The binder covers a surface of a tautomerase family protein formed by two helices and adjoining loops, where small nonpolar patches lie among charged and polar side chains. The starting design, a 74-residue minibinder, met this surface with its first two helices and the loop between them. All structures and binding outcomes described here were computed, and none was measured experimentally.

Target sequence: MPLIRITLSENYSQEECGRISQSVHSAMIQEFNVPEDDYFHIIEQISPSRLFFPDQYLGMKHDAGILFIQIIASTGRTREQKQKLYKSIATEISASININPQNIIITLLENSKENWSFGNGELQNFNHI

Starting binder sequence: NPNFDYAAAATSPDARYAVVTIQRIQEKIEDGELTPYQIRINIKRLRRFVEANAGNPELVRELRRLIRVLEAMQ

Predicted starting complex, target first:
């Protein structure tokens, strides 16, 4: 069910973008119990000159390698599951590509299952989720 | 696995990712946090790492060891 948008520099290769996407989905499976085939990812590569961010924030250092990961998921996960998800995403991405995990920014938005339509303008049955 | 040198095995991006994955799965085993579904999916995932790291026989051996551990938990 989750929809994931990843915004990052054009300087990342296509292979690196694929590894990032795969790492995020793996973390969603492991920490949010998402089914293996349940992924909707958008990779948005933009000029580094269009990324605006503080060099330091809450003790974290940021540079042009910054990644913005926006996650929309259904409600029902605990605070602990969310903490593990953020850690898992950062750990897996930094293991799969050469990046400082301090550059990985994650936001999570939750909504109810009735706020999703996966095509044809229909509200699908999610009993299998 | 205390008998395996994970730092020495992390010789490529694929090996580094496999090493991190092994360590995280071992943590979940120790914490008792794997559901039957997660056991099956992690076995499948580790088999893909075996293929991706075929040129690294020590890492392949460690990957296969963890696969056997997970299979015994089913």
């Amino acid at each position: 069910m989750p929809l994931i948008r990843i915004t990052l520099s054009e300087n990342y290769s296509q292979e690196e973008c694929g590894r990032i996407s795969q790492s995020v989905h793996s973390a969603m499976i492991q920490e949010f119990n998402v089914p293996e085939d349940d992924y909707f990812h958008i990779i948005e590569q933009i000029s580094p000159s269009r990324l605006f961010f503080p060099d330091q924030y809450l003790g974290m250092k940021h540079d042009a390698g910054i990644l913005f990961i926006q996650i929309i998921a259904s409600t029902g996960r605990t605070r602990e599951q969310k903490q593990k998800l953020y850690k898992s995403i950062a750990t897996e991405i930094s293991a799969s590509i050469n990046i400082n995990p301090q550059n990985i920014i994650i936001t999570l938005l939750e909504n109810s299952k009735e706020n999703w339509s996966f095509g044809n303008g229909e509200l699908q049955n999610f009993n299998h989720i | 696995n205390p008998n395996f040198d994970y730092a020495a095995a992390a010789t490529s991006p694929d090996a580094r990712y496999a090493v991190v994955t092994i360590q995280r799965i071992q943590e979940k085993i120790e914490d008792g946090e794997l559901t039957p579904y997660q056991i099956r999916i992690n076995i499948k995932r580790l088999r893909r790492f075996v293929e991706a790291n075929a040129g690294n026989p020590e890492l392949v051996r460690e990957l296969r060891r963890l696969i056997r551990v997970l299979e015994a938990m089913q």

Each variant carried substitutions in the binder and was made from, and compared with, the best design so far.

## Variant 1: Q38V and I41Y

With Q38V and I41Y in helix 2, the modelled interface improved greatly. Ile41 had touched only the target's Glu36, whereas Tyr41 also reached Ile29 and Gln30 and hydrogen-bonded to Ser26. Val38 rested against target Gln30, replacing glutamine's hydrogen bonds to the Gln30 backbone and Asn33. Broader packing probably outweighed the lost bonds, although neither substitution was isolated. Both were carried forward.

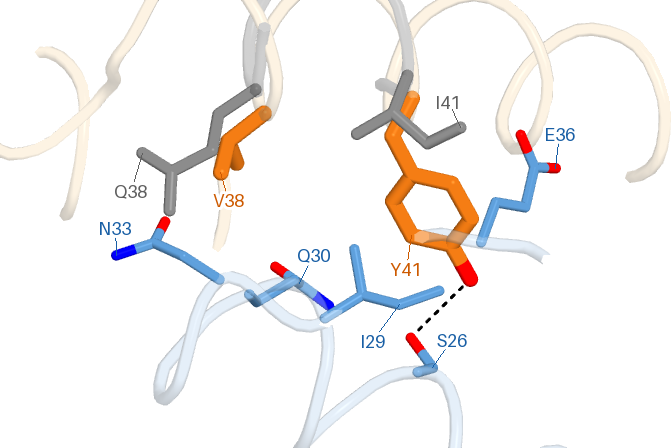
I41Y and Q38V near target Ser26, Ile29, Gln30, Asn33 and Glu36, with old side chains gray, new ones orange and target residues blue. In every panel, a dashed line is a polar contact in that particular model; the text counts only contacts that most of the models share.

## Variant 2: Y17V and A52Q

Y17V in helix 1 and A52Q in helix 2 improved the modelled interface, and both were kept. Tyr17 had hydrogen-bonded to target Glu92 and lain against Ala95 and Ser96; the compact valine packed against Glu92 and Ser96. Position 52 made no lasting target contact with either residue, but an indirect contribution could not be excluded.

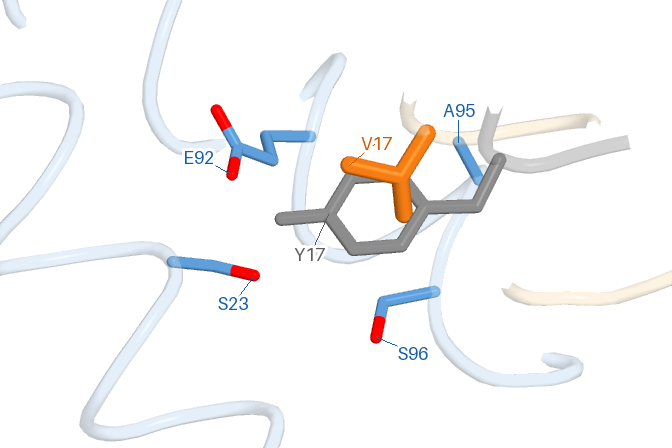
Y17V beside target Glu92, Ala95 and Ser96.

## Variant 3: V20T and Y41S

After V20T and Y41S, the modelled interface deteriorated sharply, and the binder could not be placed reliably. Val20 in helix 1 had covered target Thr91 and Ala95, while Tyr41 had spanned Ser26, Ile29, Gln30 and Glu36. Threonine adds polarity and serine is far shorter than tyrosine, so both packing sites may have suffered.

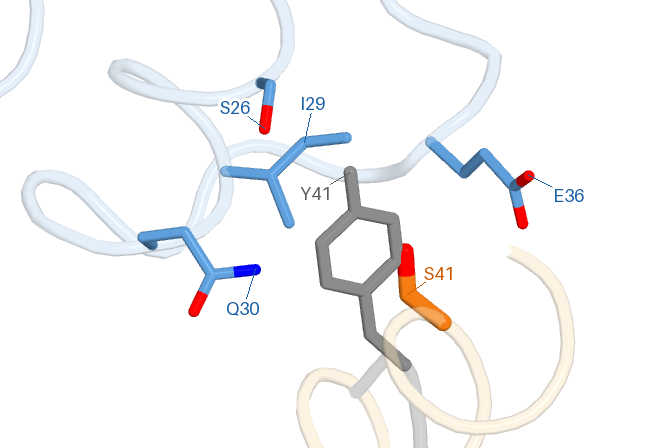
Y41S with target Ser26, Ile29, Gln30 and Glu36.

## Variant 4: Y37F

Y37F alone, in helix 2, caused the modelled interface to deteriorate. The ring still touched target Ile29 and also met Asn33, but the hydrogen bonds to the backbone of Val34 and Glu36 disappeared. Since phenylalanine lacks only the hydroxyl, that group appeared to anchor the binder to this target loop.

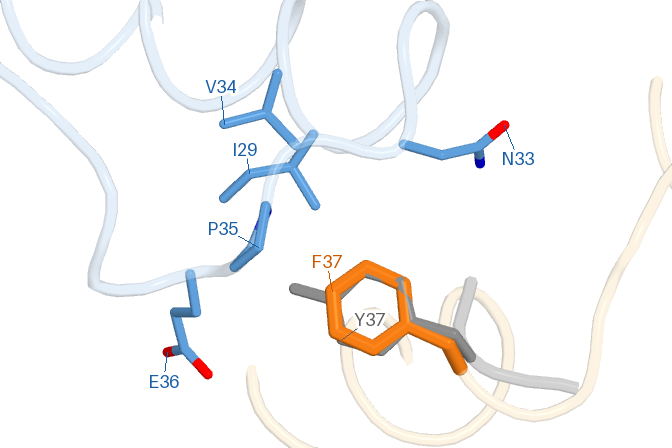
Y37F beside target Ile29 and the loop from Asn33 to Glu36.

## Variant 5: P13Q and N42Q

When P13Q in helix 1 was paired with N42Q in helix 2, the modelled interface deteriorated. Pro13 had only grazed the target, whereas Gln13 lay against Arg19 and hydrogen-bonded to the Ser96 backbone. Gln42 retained the bond to target Gln30. However, the binder's Val17 and Val20 lost contact with Glu92 and Thr91, respectively, which may have outweighed the gains.

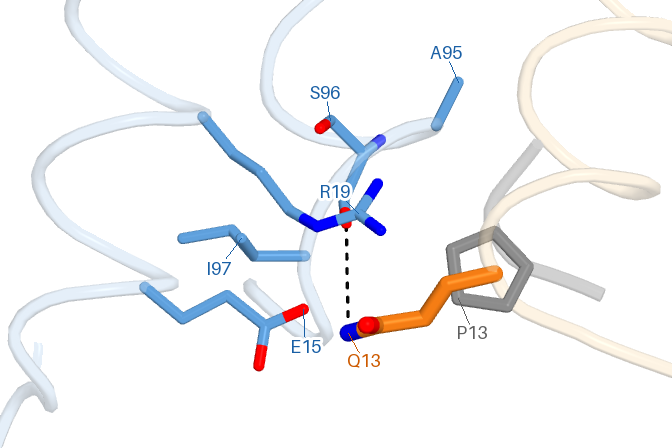
P13Q near target Arg19, Ala95 and Ser96.

## Variant 6: E33Q and Y41M

Combining E33Q with Y41M made the modelled interface deteriorate. In the binder's loop, neutral Gln33 reduced a salt bridge with target Lys84 to a hydrogen bond. Met41 kept only Ile29 among the tyrosine's target partners. This pair alone could not show which change was costly.

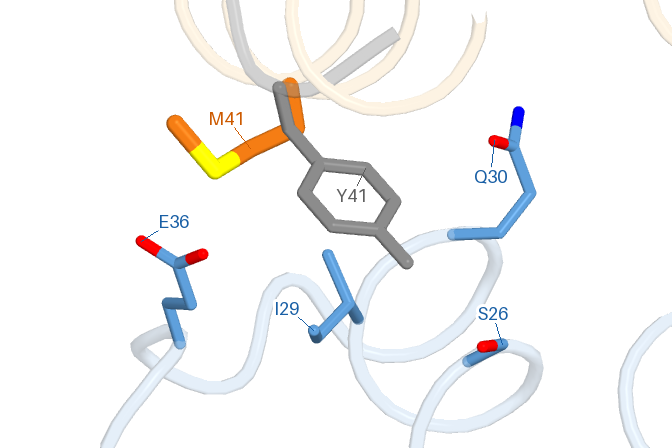
Y41M among target Ser26, Ile29, Gln30 and Glu36.

## Variant 7: R24F and Y37Q

R24F and Y37Q brought a large deterioration in the modelled interface, leaving no dependable binding arrangement. Arg24 in helix 1 had formed a salt bridge with target Glu31, which phenylalanine cannot do. Gln37 lacked the ring and reach with which tyrosine had engaged the target's Ile29 and loop backbone. Either loss could have contributed.

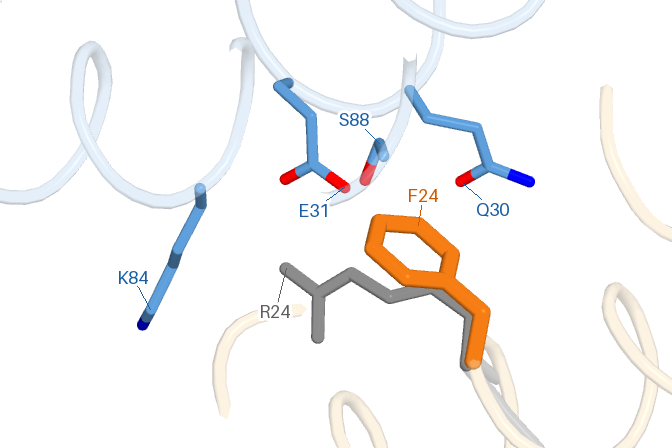
R24F overlaid on the earlier design's pose, with target Gln30, Glu31, Lys84 and Ser88.

## Variant 8: D14Y and E33D

D14Y and E33D left the modelled interface essentially unchanged and were not kept. Tyr14 in helix 1 gave up aspartate's salt bridge to target Arg19 and found no stable partner. Asp33 still paired with target Lys84, while its like-charged neighbour changed from Glu80 to Glu31. The Arg19 bridge therefore seemed dispensable, unless the two effects cancelled.

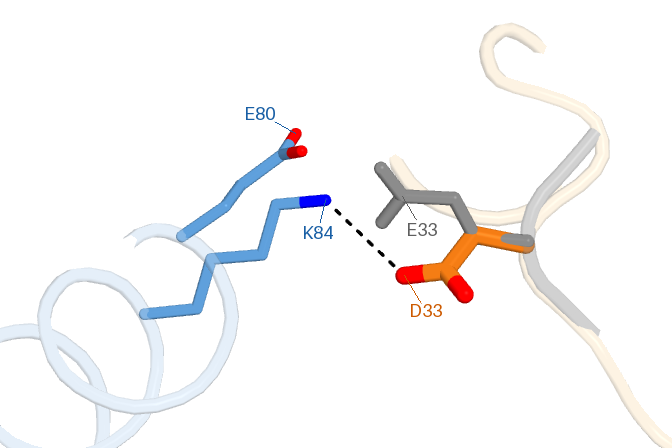
E33D with target Glu80 and Lys84.

## Variant 9: P13V and D31T

With P13V and D31T, both in helix 1, the modelled interface deteriorated markedly. Val13 packed against target Arg19 and Ser96, which proline had only brushed, and position 31 remained without steady contact. Meanwhile, binder Arg24 switched its salt bridge from target Glu31 to Glu92, and Val17 lost its Glu92 contact, suggesting a less favorable seating of the helix.

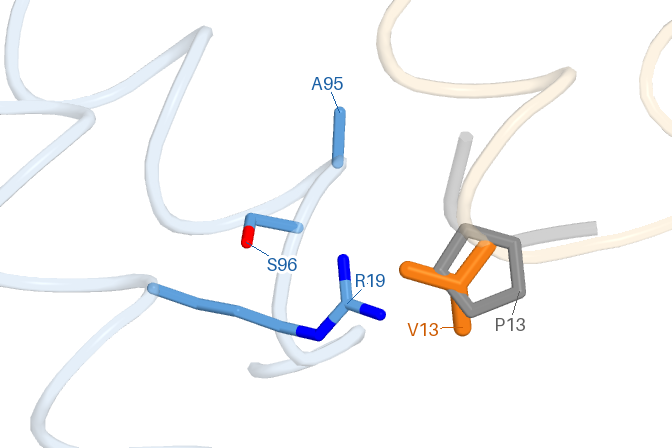
P13V beside target Arg19, Ala95 and Ser96.

## Variant 10: Y41M

On its own, Y41M improved the modelled interface and was carried forward. Methionine gave up the hydrogen bond to target Ser26 and the contact with Gln30 but still packed against Ile29 and Glu36. Binder Tyr37 shifted its packing from Ile29 to Asn33 and Val34. A flexible nonpolar chain may have let both residues fit better. By inference, E33Q was the liability in variant 6.

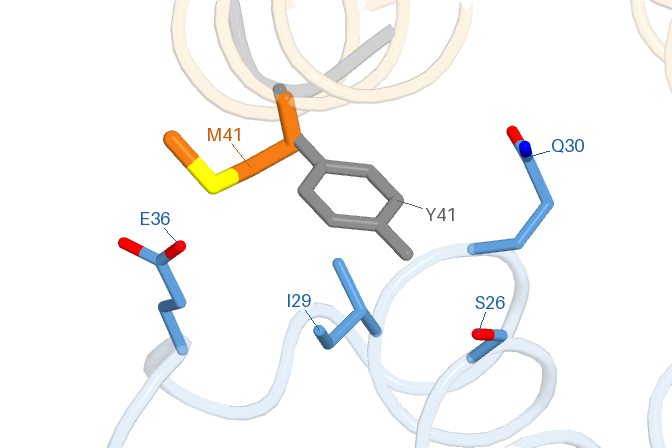
Y41M facing target Ser26, Ile29, Gln30 and Glu36.

## Variant 11: V20A and Y37F

V20A together with Y37F made the modelled interface deteriorate severely, and the binder's position became uncertain. Phenylalanine again removed the hydroxyl that bonded to the target's loop backbone, and alanine offered less surface to target Thr91 and Ala95. The decline exceeded that of Y37F alone, hinting at a role for Val20, although position 41 also differed.

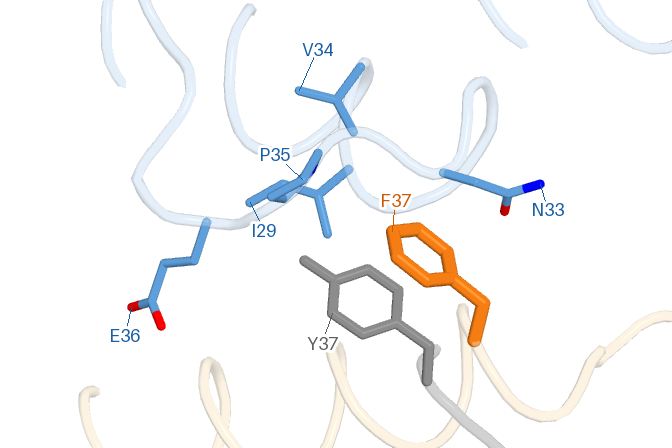
Y37F with target Asn33, Val34, Pro35 and Glu36.

## Variant 12: P13L and K44R

Following P13L and K44R, the modelled interface deteriorated greatly. Pro13 had by now packed against target Arg19, which leucine only skimmed. In helix 2, Arg44 preserved lysine's salt bridge with target Glu36 but not its packing. Binder Val17 again lost contact with Glu92. These modest changes did not fully explain so large a decline.

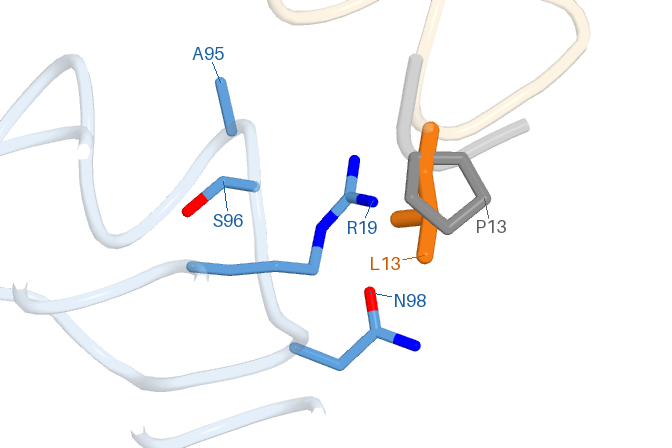
P13L near target Arg19, Ala95, Ser96 and Asn98.

## Variant 13: V17E and K44R

Pairing V17E with K44R led to a steep deterioration of the modelled interface, with no trustworthy placement of the binder. Glu17 put a negative charge where valine had touched target Glu92 and Ser96, making repulsion plausible. Arg44, facing target Glu36 in the previous variant, may also have contributed.

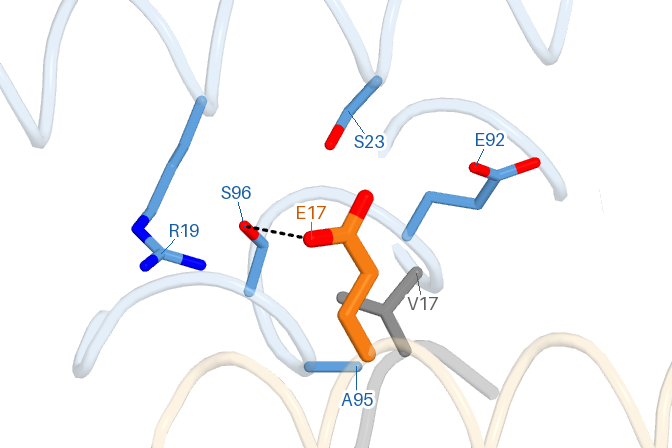
V17E beside target Arg19, Glu92 and Ser96.

## Variant 14: R16L and V20H

With R16L and V20H in helix 1, the modelled interface deteriorated so much that no convincing complex emerged. Both original residues had touched target Ala95, and Arg16 had also hydrogen-bonded to its backbone. A leucine side chain cannot make that bond, and the larger, polar histidine may have fitted poorly against Thr91 and Ala95.

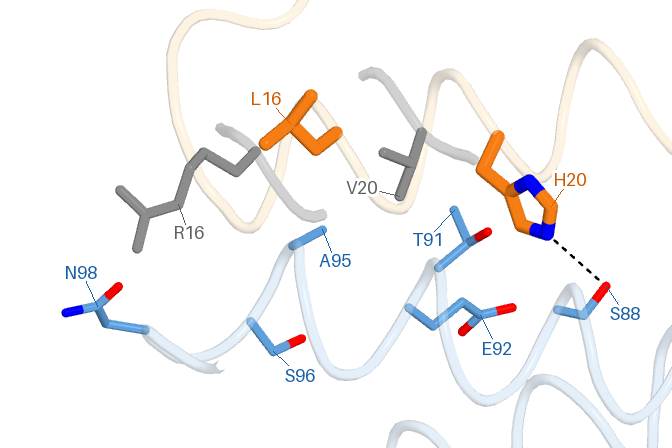
R16L and V20H with target Thr91, Glu92, Ala95 and Ser96.

## Variant 15: R45A

The single substitution R45A, in helix 2, was enough for the modelled interface to deteriorate strongly. Alanine lost both the hydrogen bond to target Ser26 and the salt bridge with Glu92. Binder Arg24 paired with Glu92 instead, abandoning target Glu31. The long, positive Arg45 thus appeared important for linking the two target helices.

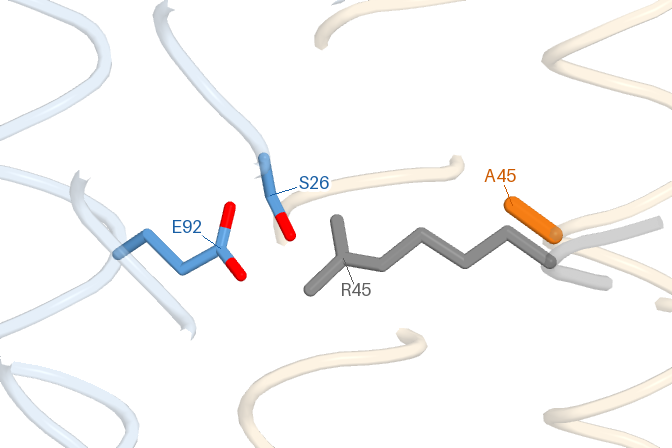
R45A with target Ser26 and Glu92.

## Variant 16: E33F and R45M

E33F and R45M produced a large deterioration of the modelled interface, and no reliable pose remained. They removed the charges that had paired with target Lys84 and Glu92, respectively. Nonpolar bulk was apparently no substitute, although the two effects were not separated.

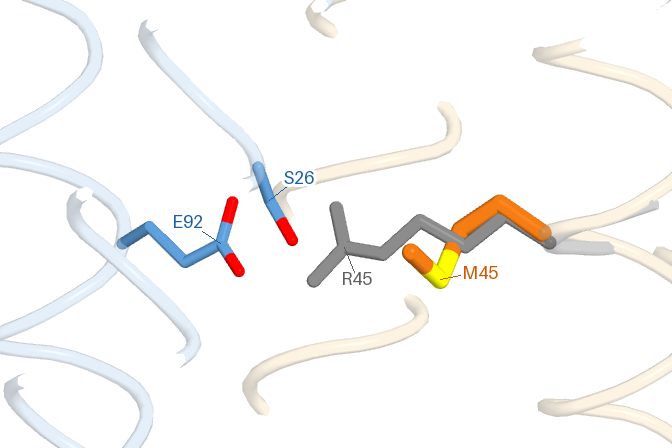
R45M overlaid on the earlier design's pose, beside target Ser26 and Glu92.

## The best design

Variant 10 was the best overall, with a modelled interface greatly improved over the start. Its net substitutions were Y17V, Q38V, I41M and A52Q.

Final binder sequence: NPNFDYAAAATSPDARVAVVTIQRIQEKIEDGELTPYVIRMNIKRLRRFVEQNAGNPELVRELRRLIRVLEAMQ

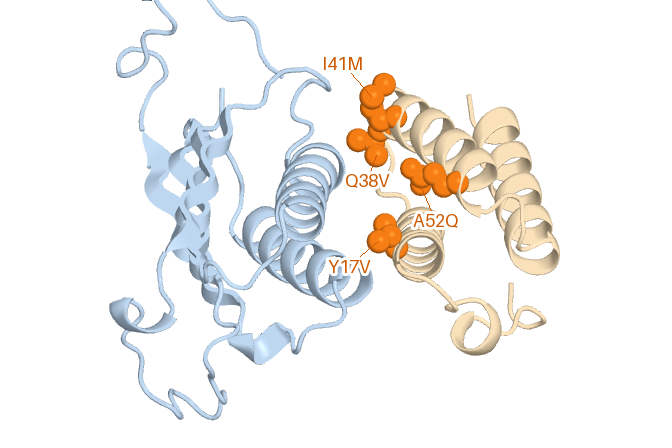
The final complex, with the target pale blue, the binder pale orange and side chains that differ from the start as orange spheres.

## What this target wants from a binder

Single substitutions gave the clearest evidence, all in helix 2. The predictions favored arginine at binder position 45 to join target Ser26 and Glu92, tyrosine at 37 to bond to the Val34 and Glu36 backbone, and methionine over tyrosine at 41, against Ile29 and Glu36.

Paired substitutions more tentatively favored compact nonpolar valines at binder positions 17 and 20, along the target helix from Thr91 to Ser96, and at 38, against Gln30. They also supported an acid at 33 for target Lys84, and retaining binder Arg16, Arg24 and Lys44 for Ala95, Glu31 and Glu36, respectively.

The predictions disfavored removing the binder's Tyr37 hydroxyl or Arg45 side chain. Variants with an acid at 17, a polar or smaller residue at 20, or a replacement for Pro13 also fared worse, though each carried a second substitution. New contacts alone did not ensure better predicted binding when established ones were lost.